# A helical minibinder on the surface of a PhoU domain

The surface covered by the binder was a mostly helical face of a PhoU domain-containing protein from Gammaproteobacteria. Aliphatic and aromatic side chains lined its middle, with histidines, arginines and a few acidic residues around them. The binder, 78 residues long, laid two helices joined by a loop across this face. The structures and every effect on binding described here came from computer prediction, with nothing measured.

Target sequence: MVEFRHLGDRVSRMVNTALDCFARYDANSALEVAHDDVIVDSEYGSAMRSLITYMMEDPRVISRVLNLLWALRALERIGDHAKNVAEHVVYLVKGMDIRHEDLADVADQLAGSDKHKS

Starting binder sequence: MEEEEEPDKEGERILERFLKEIKDDIKEAMRFLGPYEPEDDDEDLFEFLDKLQEEVDEAMEEAKERYRKKIKKKRRKR

Predicted complex (target, then binder):
């Protein structure tokens, strides 16, 4: 599945960037992780819709599609963990509780409404 | 008692926990894909996840090393 691989590549980049943010105490790179999380969320939604459509067209693949959906969800959660690490870096560096509007003000235009669970 | 000075230790524990959770999620994804036959599409996904696990392991080691260097510099103030 090409979509699965593309999502995995983005998530891998998110993990590496988040860990680099942590190692360097670099709050600016944390915004890159938030940006990638928005893209991951969009790609995850697209991939999920494609798999559901596939399952509806051919019920014989339901078990395989369910396994793919669970694997896809695991990738999305890995992205969430990377974002949580990056948010923790911002808290350590700037003393800001990024659950509030200050970080949202910067990333709000790029991230949009929070529709995924973190 | 407010002299609970474990910010450096707490940071390391937080990092280790997140990395463990990431590795567990990768293993779970591989387990859901695992009982499949040699269909090239499925094998590519499994190989990709295996590579991702290796990348996370490498990033974890590098992050721990850099974090320990930061703790050493910060220790002079605490």

Each step mutated the incumbent, the best design up to that point, and was compared with it. Mutations always refer to the binder, and the target's residues are marked as such.

## The middle of the two helices

Step 1 made F48W in helix 2, where the phenylalanine lay against target G8 and D9. Predicted binding was essentially unchanged, and the starting design remained the incumbent. The tryptophan kept target G8 and reached S12 and L75 in place of D9, while binder D44 gained a salt bridge to target R5. There seemed to be room for a larger ring, but no reward for it.

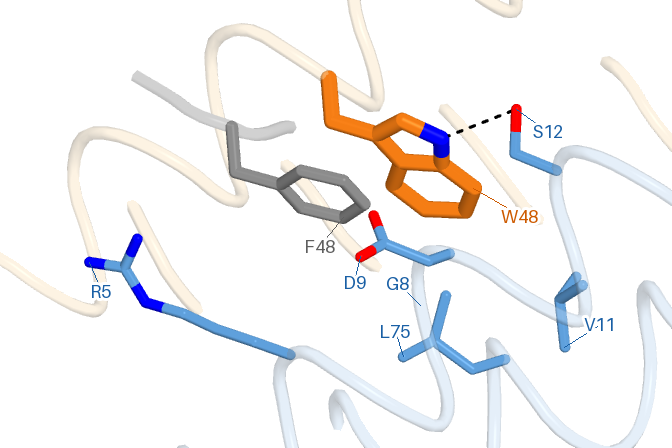
F48W near target G8, D9, S12 and L75, with the old side chain in gray, the new one in orange and target residues in blue. These views use one predicted model apiece and draw its polar contacts as dashes; the text counts only contacts that most of the models share.

Step 2 combined I22A/D25E in helix 1. I22 had rested on target V15, I78 and H81, while D25 lay against target R77 and I78 and hydrogen-bonded to H81. The pair was predicted to leave binding about the same and was not kept. The alanine only grazed target I78, and the glutamate traded the hydrogen bond for a salt bridge to target R77. A gain at one position may have offset a loss at the other.

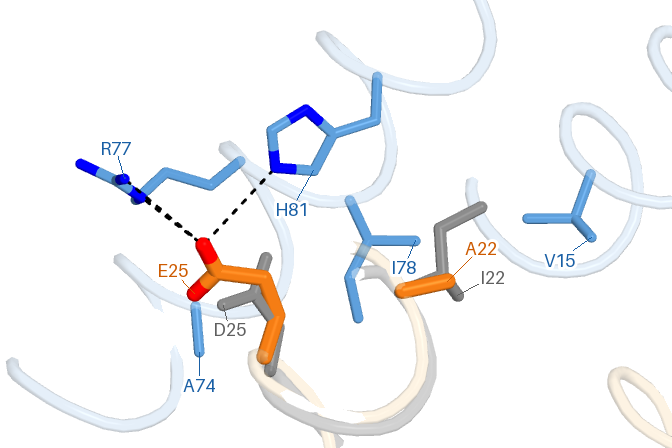
I22A/D25E with target V15, A74, R77, I78 and H81.

Step 3 made D25N/Y36F, replacing the same aspartate along with a loop tyrosine that had no lasting contact with the target. This was predicted to improve binding, and the variant became the incumbent. N25 kept the hydrogen bond to target H81 and lay against A74 and I78, while F36 also stayed clear of the target. Binder F18 gained contacts with target V15 and L19. A neutral amide may suit this partly nonpolar spot better than an acid, although neither mutation was tested alone.

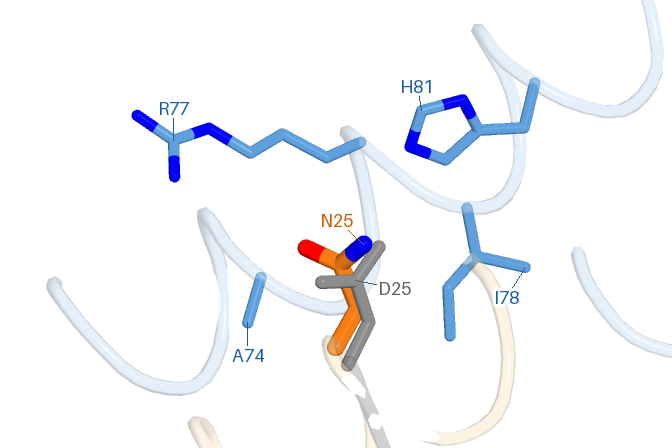
D25N among target A74, R77, I78 and H81.

Step 4 tried N25F, putting a ring in place of the asparagine that touched target A74 and I78 and bonded to H81. It was predicted to impair binding severely and was rejected. The variant could not be placed reliably on the target. Since aspartate, glutamate and asparagine had all been accommodated here, the ring was probably too bulky, and it could not replace their polar interactions.

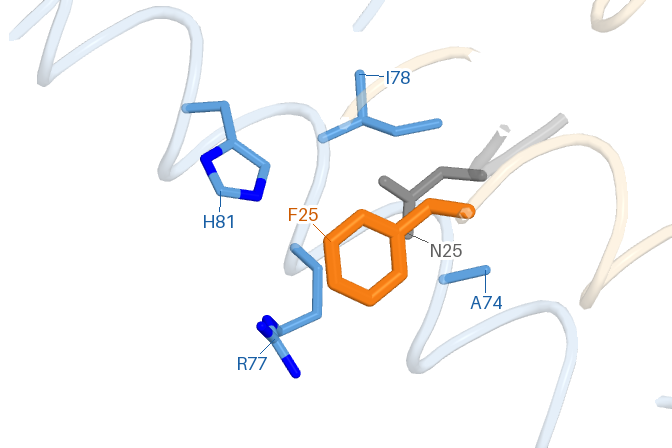
N25F beside target A74, R77, I78 and H81.

In step 5, I22K/N25D changed the isoleucine resting on target V15 and I78 and returned the H81-bonding asparagine to aspartate. Binding was predicted to be greatly impaired, so both mutations were dropped. No dependable binding arrangement emerged. The starting design had accommodated D25, which pointed to the cost of burying a lysine among nonpolar side chains, though that mutation was not isolated.

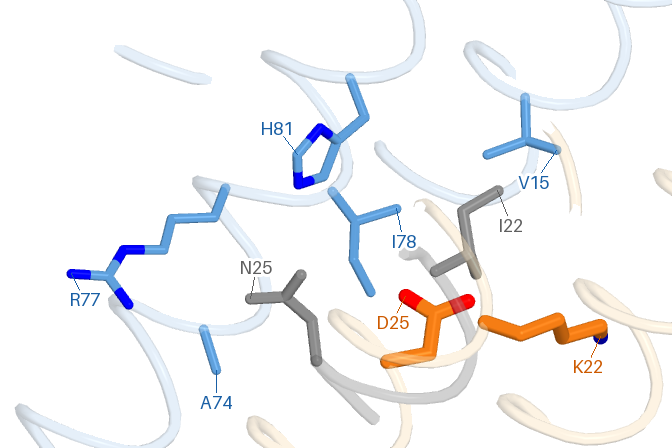
I22K/N25D, overlaid on the earlier design's pose, with target V15, A74, R77, I78 and H81.

Step 6 introduced a lysine into each helix with E21K/A63K. E21 had hydrogen-bonded to target H81, and A63 had sat against target L19. The combination was predicted to impair binding and was discarded. Its position on the target was uncertain. Losing the hydrogen bond or forcing a long, charged side chain into the alanine's nonpolar site could each have been responsible.

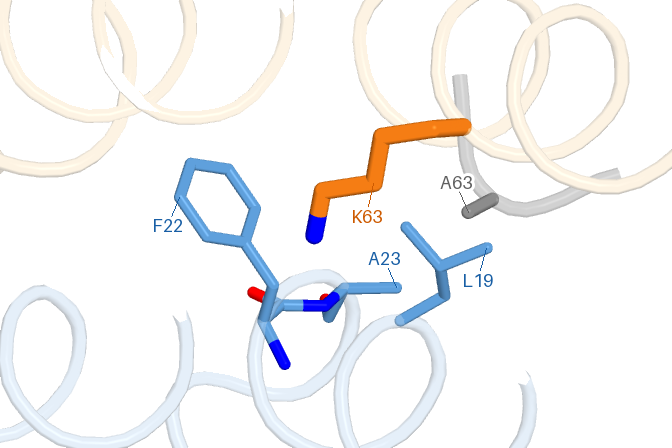
A63K, overlaid on the earlier design's pose, near target L19, F22 and A23.

## The loop and the length of helix 2

Step 7 reversed a loop charge with E39R, where the glutamate had only brushed target R64. The prediction showed no real change in binding, and the incumbent stood. The new arginine came near target R64, but a flexible, exposed loop could probably soften the repulsion.

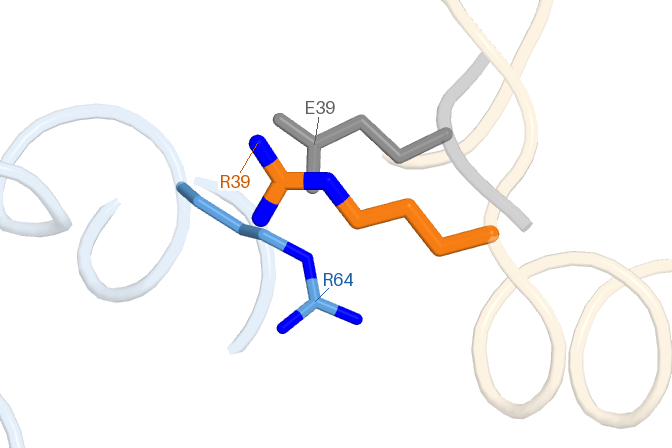
E39R next to target R64.

Step 8 made D44V near the start of helix 2, removing an aspartate that formed a salt bridge with target R5. The mutation was predicted to impair binding and was left behind. The model gave no trustworthy placement for this variant. Loss of the charge pair was a plausible cause, and valine is also less suited than aspartate to the first turn of a helix.

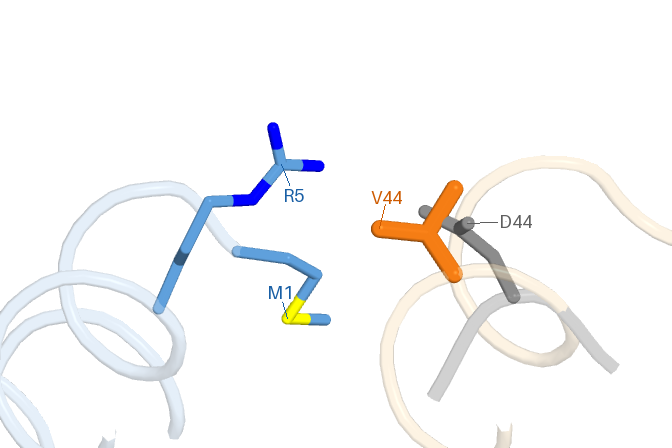
D44V with target M1 and R5.

Farther along helix 2, step 9 applied Y67R to a tyrosine that lay against target F22 and Y25. Impaired binding was predicted, and the tyrosine stayed. The arginine variant lacked a well-defined binding position, perhaps because these two aromatic target residues were better matched by a ring than by a flexible, charged side chain.

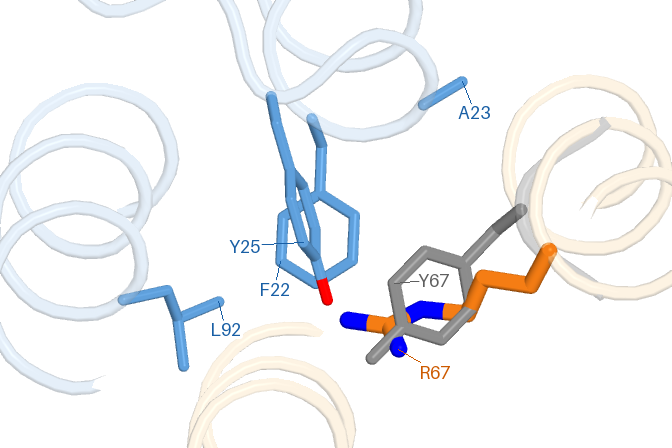
Y67R, overlaid on the earlier design's pose, near target F22, A23, Y25 and L92.

Step 10 tested K70Y, one turn beyond. The lysine had lain along target R24 and hydrogen-bonded to its backbone. This mutation was predicted to impair binding and was not adopted. The tyrosine met target Y25 instead, and that aromatic contact apparently did not make up for the lost interactions.

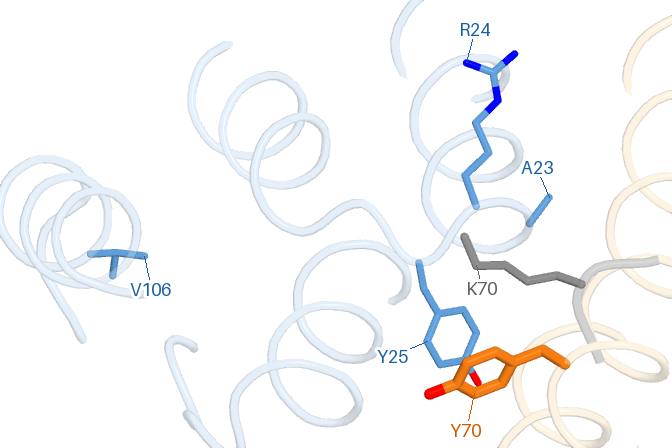
K70Y among target A23, R24, Y25 and V106.

Step 11 paired E4Q/L45K. E4, in the binder's N-terminal tail, made no regular contact, whereas L45 touched target M1 and F4. Predicted binding held about level, leaving the incumbent in place. Q4 remained free, and K45 lay against target F4 and L68. The lysine's hydrocarbon stem may have stood in for leucine while its charged tip reached solvent.

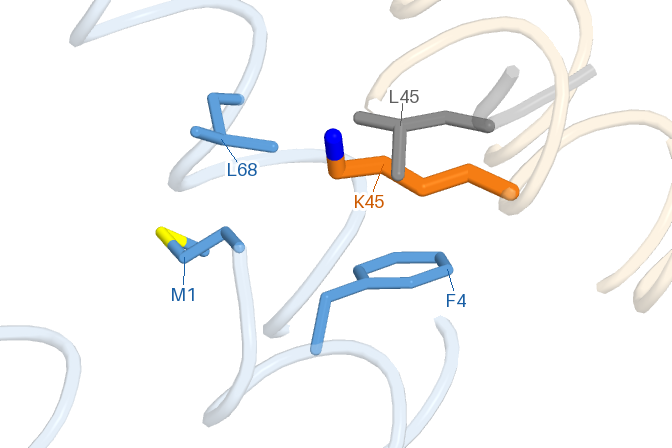
L45K with target M1, F4 and L68.

Step 12 made F48K, returning to the phenylalanine over target G8 and D9. It was predicted to improve binding greatly, and this design took over as the incumbent. K48 formed a salt bridge with target D9, despite also being near target R5, and the binder settled into a different position. Binder L15 gained target V85 and H88, while binder F18 lost target V15 and L19. Given that tryptophan had brought nothing here, pairing with the acid seemed more useful than aromatic bulk, though the repositioning may have supplied part of the gain.

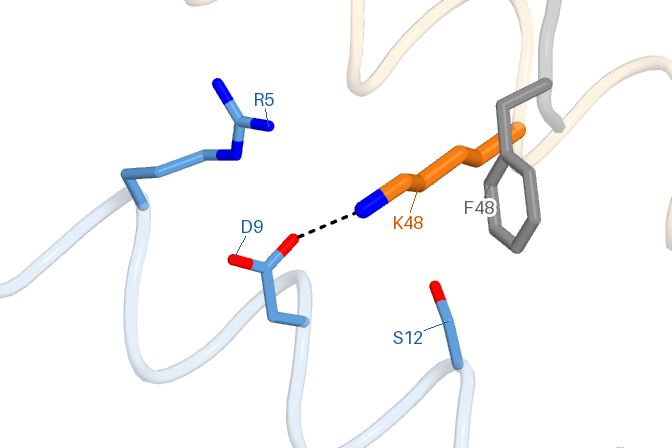
F48K near target R5, D9 and S12, with the old binder overlaid on the new pose.

## The first turns of each helix

Step 13 brought together G11D/D42L. G11, in helix 1, had only skimmed target L92. D42, in helix 2, had begun with a salt bridge to target R64 but by now made just glancing contact with target F4, R64 and L68. The pair was predicted to improve binding and was carried forward as the incumbent.

D11 hydrogen-bonded to target H88 and lay against Y91 and L92, while L42 covered target M1, F4 and R5. Binder loop residues E37, D40 and D41 also gained contacts, with target R64, M1 and R5 respectively. Both mutations appeared to fill underused sites, one with a hydrogen-bond acceptor and the other with nonpolar surface, so neither could be given sole credit.

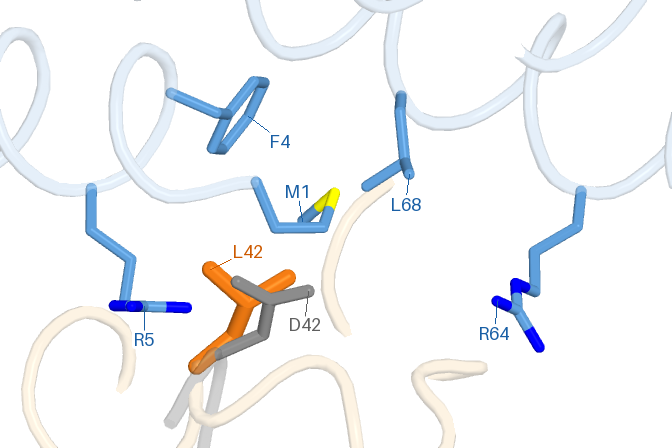
D42L among target M1, F4, R5, R64 and L68.

Step 14 tried D44R, at an aspartate that no longer had a persistent partner on the target. The mutation was predicted to impair binding and was rejected. R44 sat near the similarly charged target R5, and binder D40 lost both its contact with target M1 and its salt bridge to R64. Together with D44V, this suggested that an acid here helped to complement a positive patch or to steady the start of the helix, even without a direct contact.

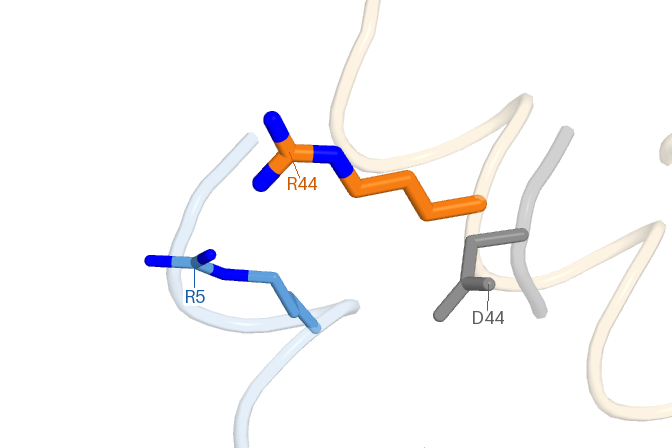
D44R beside target R5.

## The aromatic contacts of helix 1

Step 15 made E12K/F32Y. E12 had lightly touched target F22, Y25 and L92, and F32 had rested on target N67, W70 and A71. The variant was predicted to impair binding, and the incumbent was retained. K12 had no lasting contact, while Y32 kept the phenylalanine's partners. Elsewhere, binder L19 lost target V85, and binder D40 and L42 lost target M1. These scattered losses did not reveal which mutation was responsible.

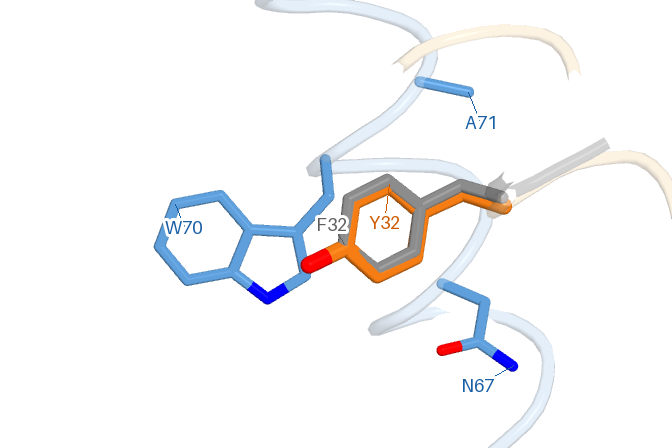
F32Y against target N67, W70 and A71.

In step 16, F18Y/E43D altered a ring lying on target N84 and V85 and a helix 2 glutamate with no regular contact. Binding was predicted to stay much as it was, and neither mutation was kept. Y18 had the same partners as the phenylalanine and D43 stayed off the target, as might be expected of two conservative changes.

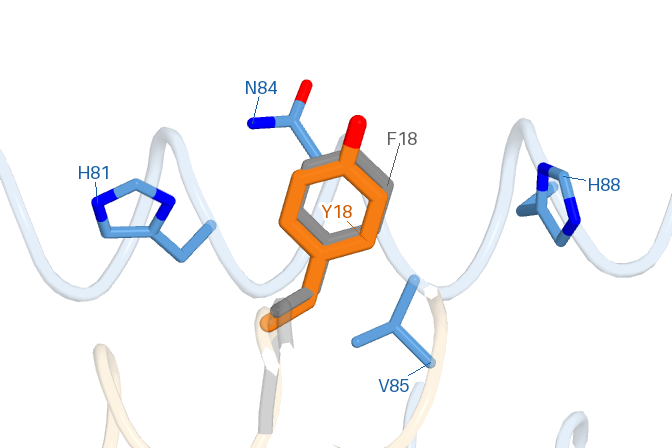
F18Y with target H81, N84, V85 and H88.

Step 17 examined F18Y alone, at the same contact with target N84 and V85. It had no appreciable predicted effect on binding, so F18 remained. The tyrosine preserved both contacts, and binder E12 gained a hydrogen bond to target Y25. The ring seemed to be what mattered, with the hydroxyl merely tolerated.

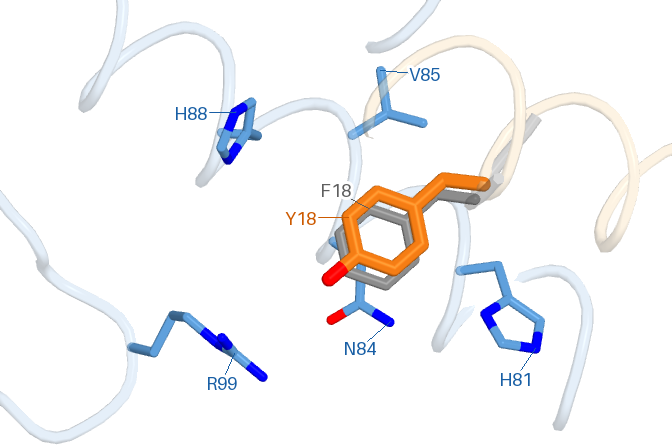
F18Y alone, near target H81, N84, V85, H88 and R99.

Step 18 combined E21A/F32H. E21 now touched target H81 without a hydrogen bond, and F32 lay on target N67, W70 and A71. The predicted effect on binding was negligible, and the incumbent did not change. Both new residues kept those partners, although binder V56 lost target L19. In this pose, position 21 apparently did not need its acid, and position 32 could take a smaller, more polar ring.

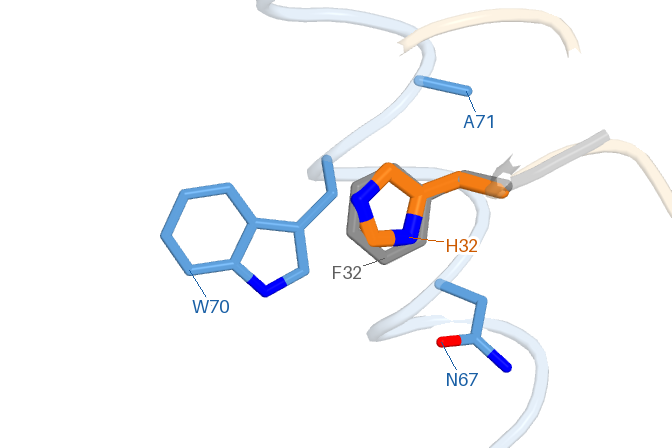
F32H against target N67, W70 and A71.

Step 19 made F18Y/P35A, changing the ring on target N84 and V85 along with a loop proline that grazed target N67. Predicted binding neither improved nor worsened appreciably, and the pair was set aside. Y18 kept its contacts, A35 had no consistent partner, and binder V56 lost target L19. The proline's marginal contact appeared dispensable.

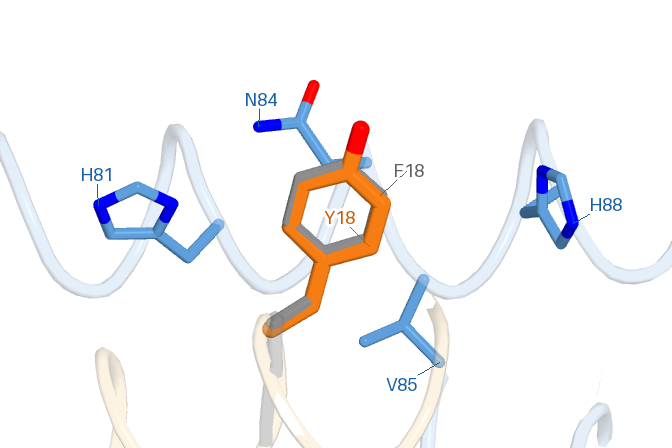
F18Y, from the F18Y/P35A variant, with target H81, N84, V85 and H88.

## What this surface asks of a binder

The best design was the incumbent from step 13, carrying G11D/D25N/Y36F/D42L/F48K. It was predicted to bind far better than the starting design, and its interface was modelled with confidence.

Final binder sequence: MEEEEEPDKEDERILERFLKEIKDNIKEAMRFLGPFEPEDDLEDLFEKLDKLQEEVDEAMEEAKERYRKKIKKKRRKR

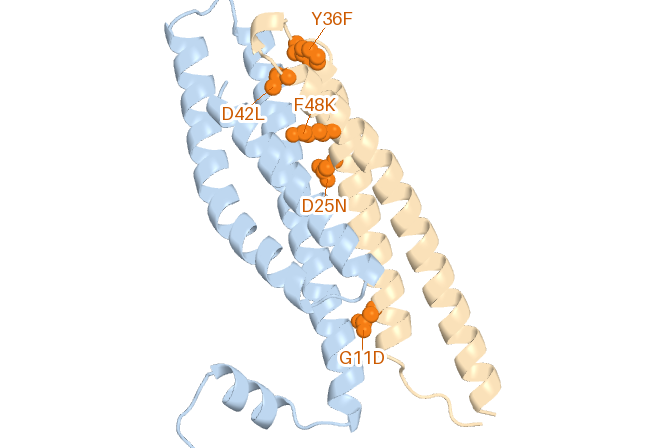
The whole final complex, with the target in pale blue, the binder in pale orange and side chains that differ from the start as orange spheres.

The predictions favored a nonpolar core. Binder L15, F18 and L19 gathered around target V85, binder I22 and I26 covered target V15 and I78, and binder F32 lay on target W70 and A71. From helix 2, L49, L52 and V56 met target L75, V15 and L19, and A63 met target F22. Many of these were never mutated, so their roles rested on the modelled contacts. Positions 18 and 32 accepted other rings without benefit.

Around that core, the predictions favored side chains matched to their neighbors. The clearest case was lysine at binder position 48, opposite target D9. Asparagine at 25 beside target I78, aspartate at 11 against target H88 and leucine at 42 over target M1 and F4 each arrived in a beneficial pair. Acids at binder positions 40 and 41 paired with target R64 and R5, and the nearby D44 was best left alone.

The predictions disfavored a bulky ring at binder position 25, valine or arginine at 44 and, in the earlier pose, Y67R and K70Y. The lysine-bearing pairs I22K/N25D, E21K/A63K and E12K/F32Y also fared poorly, so added positive charge looked most promising where the target offered an acid to meet it.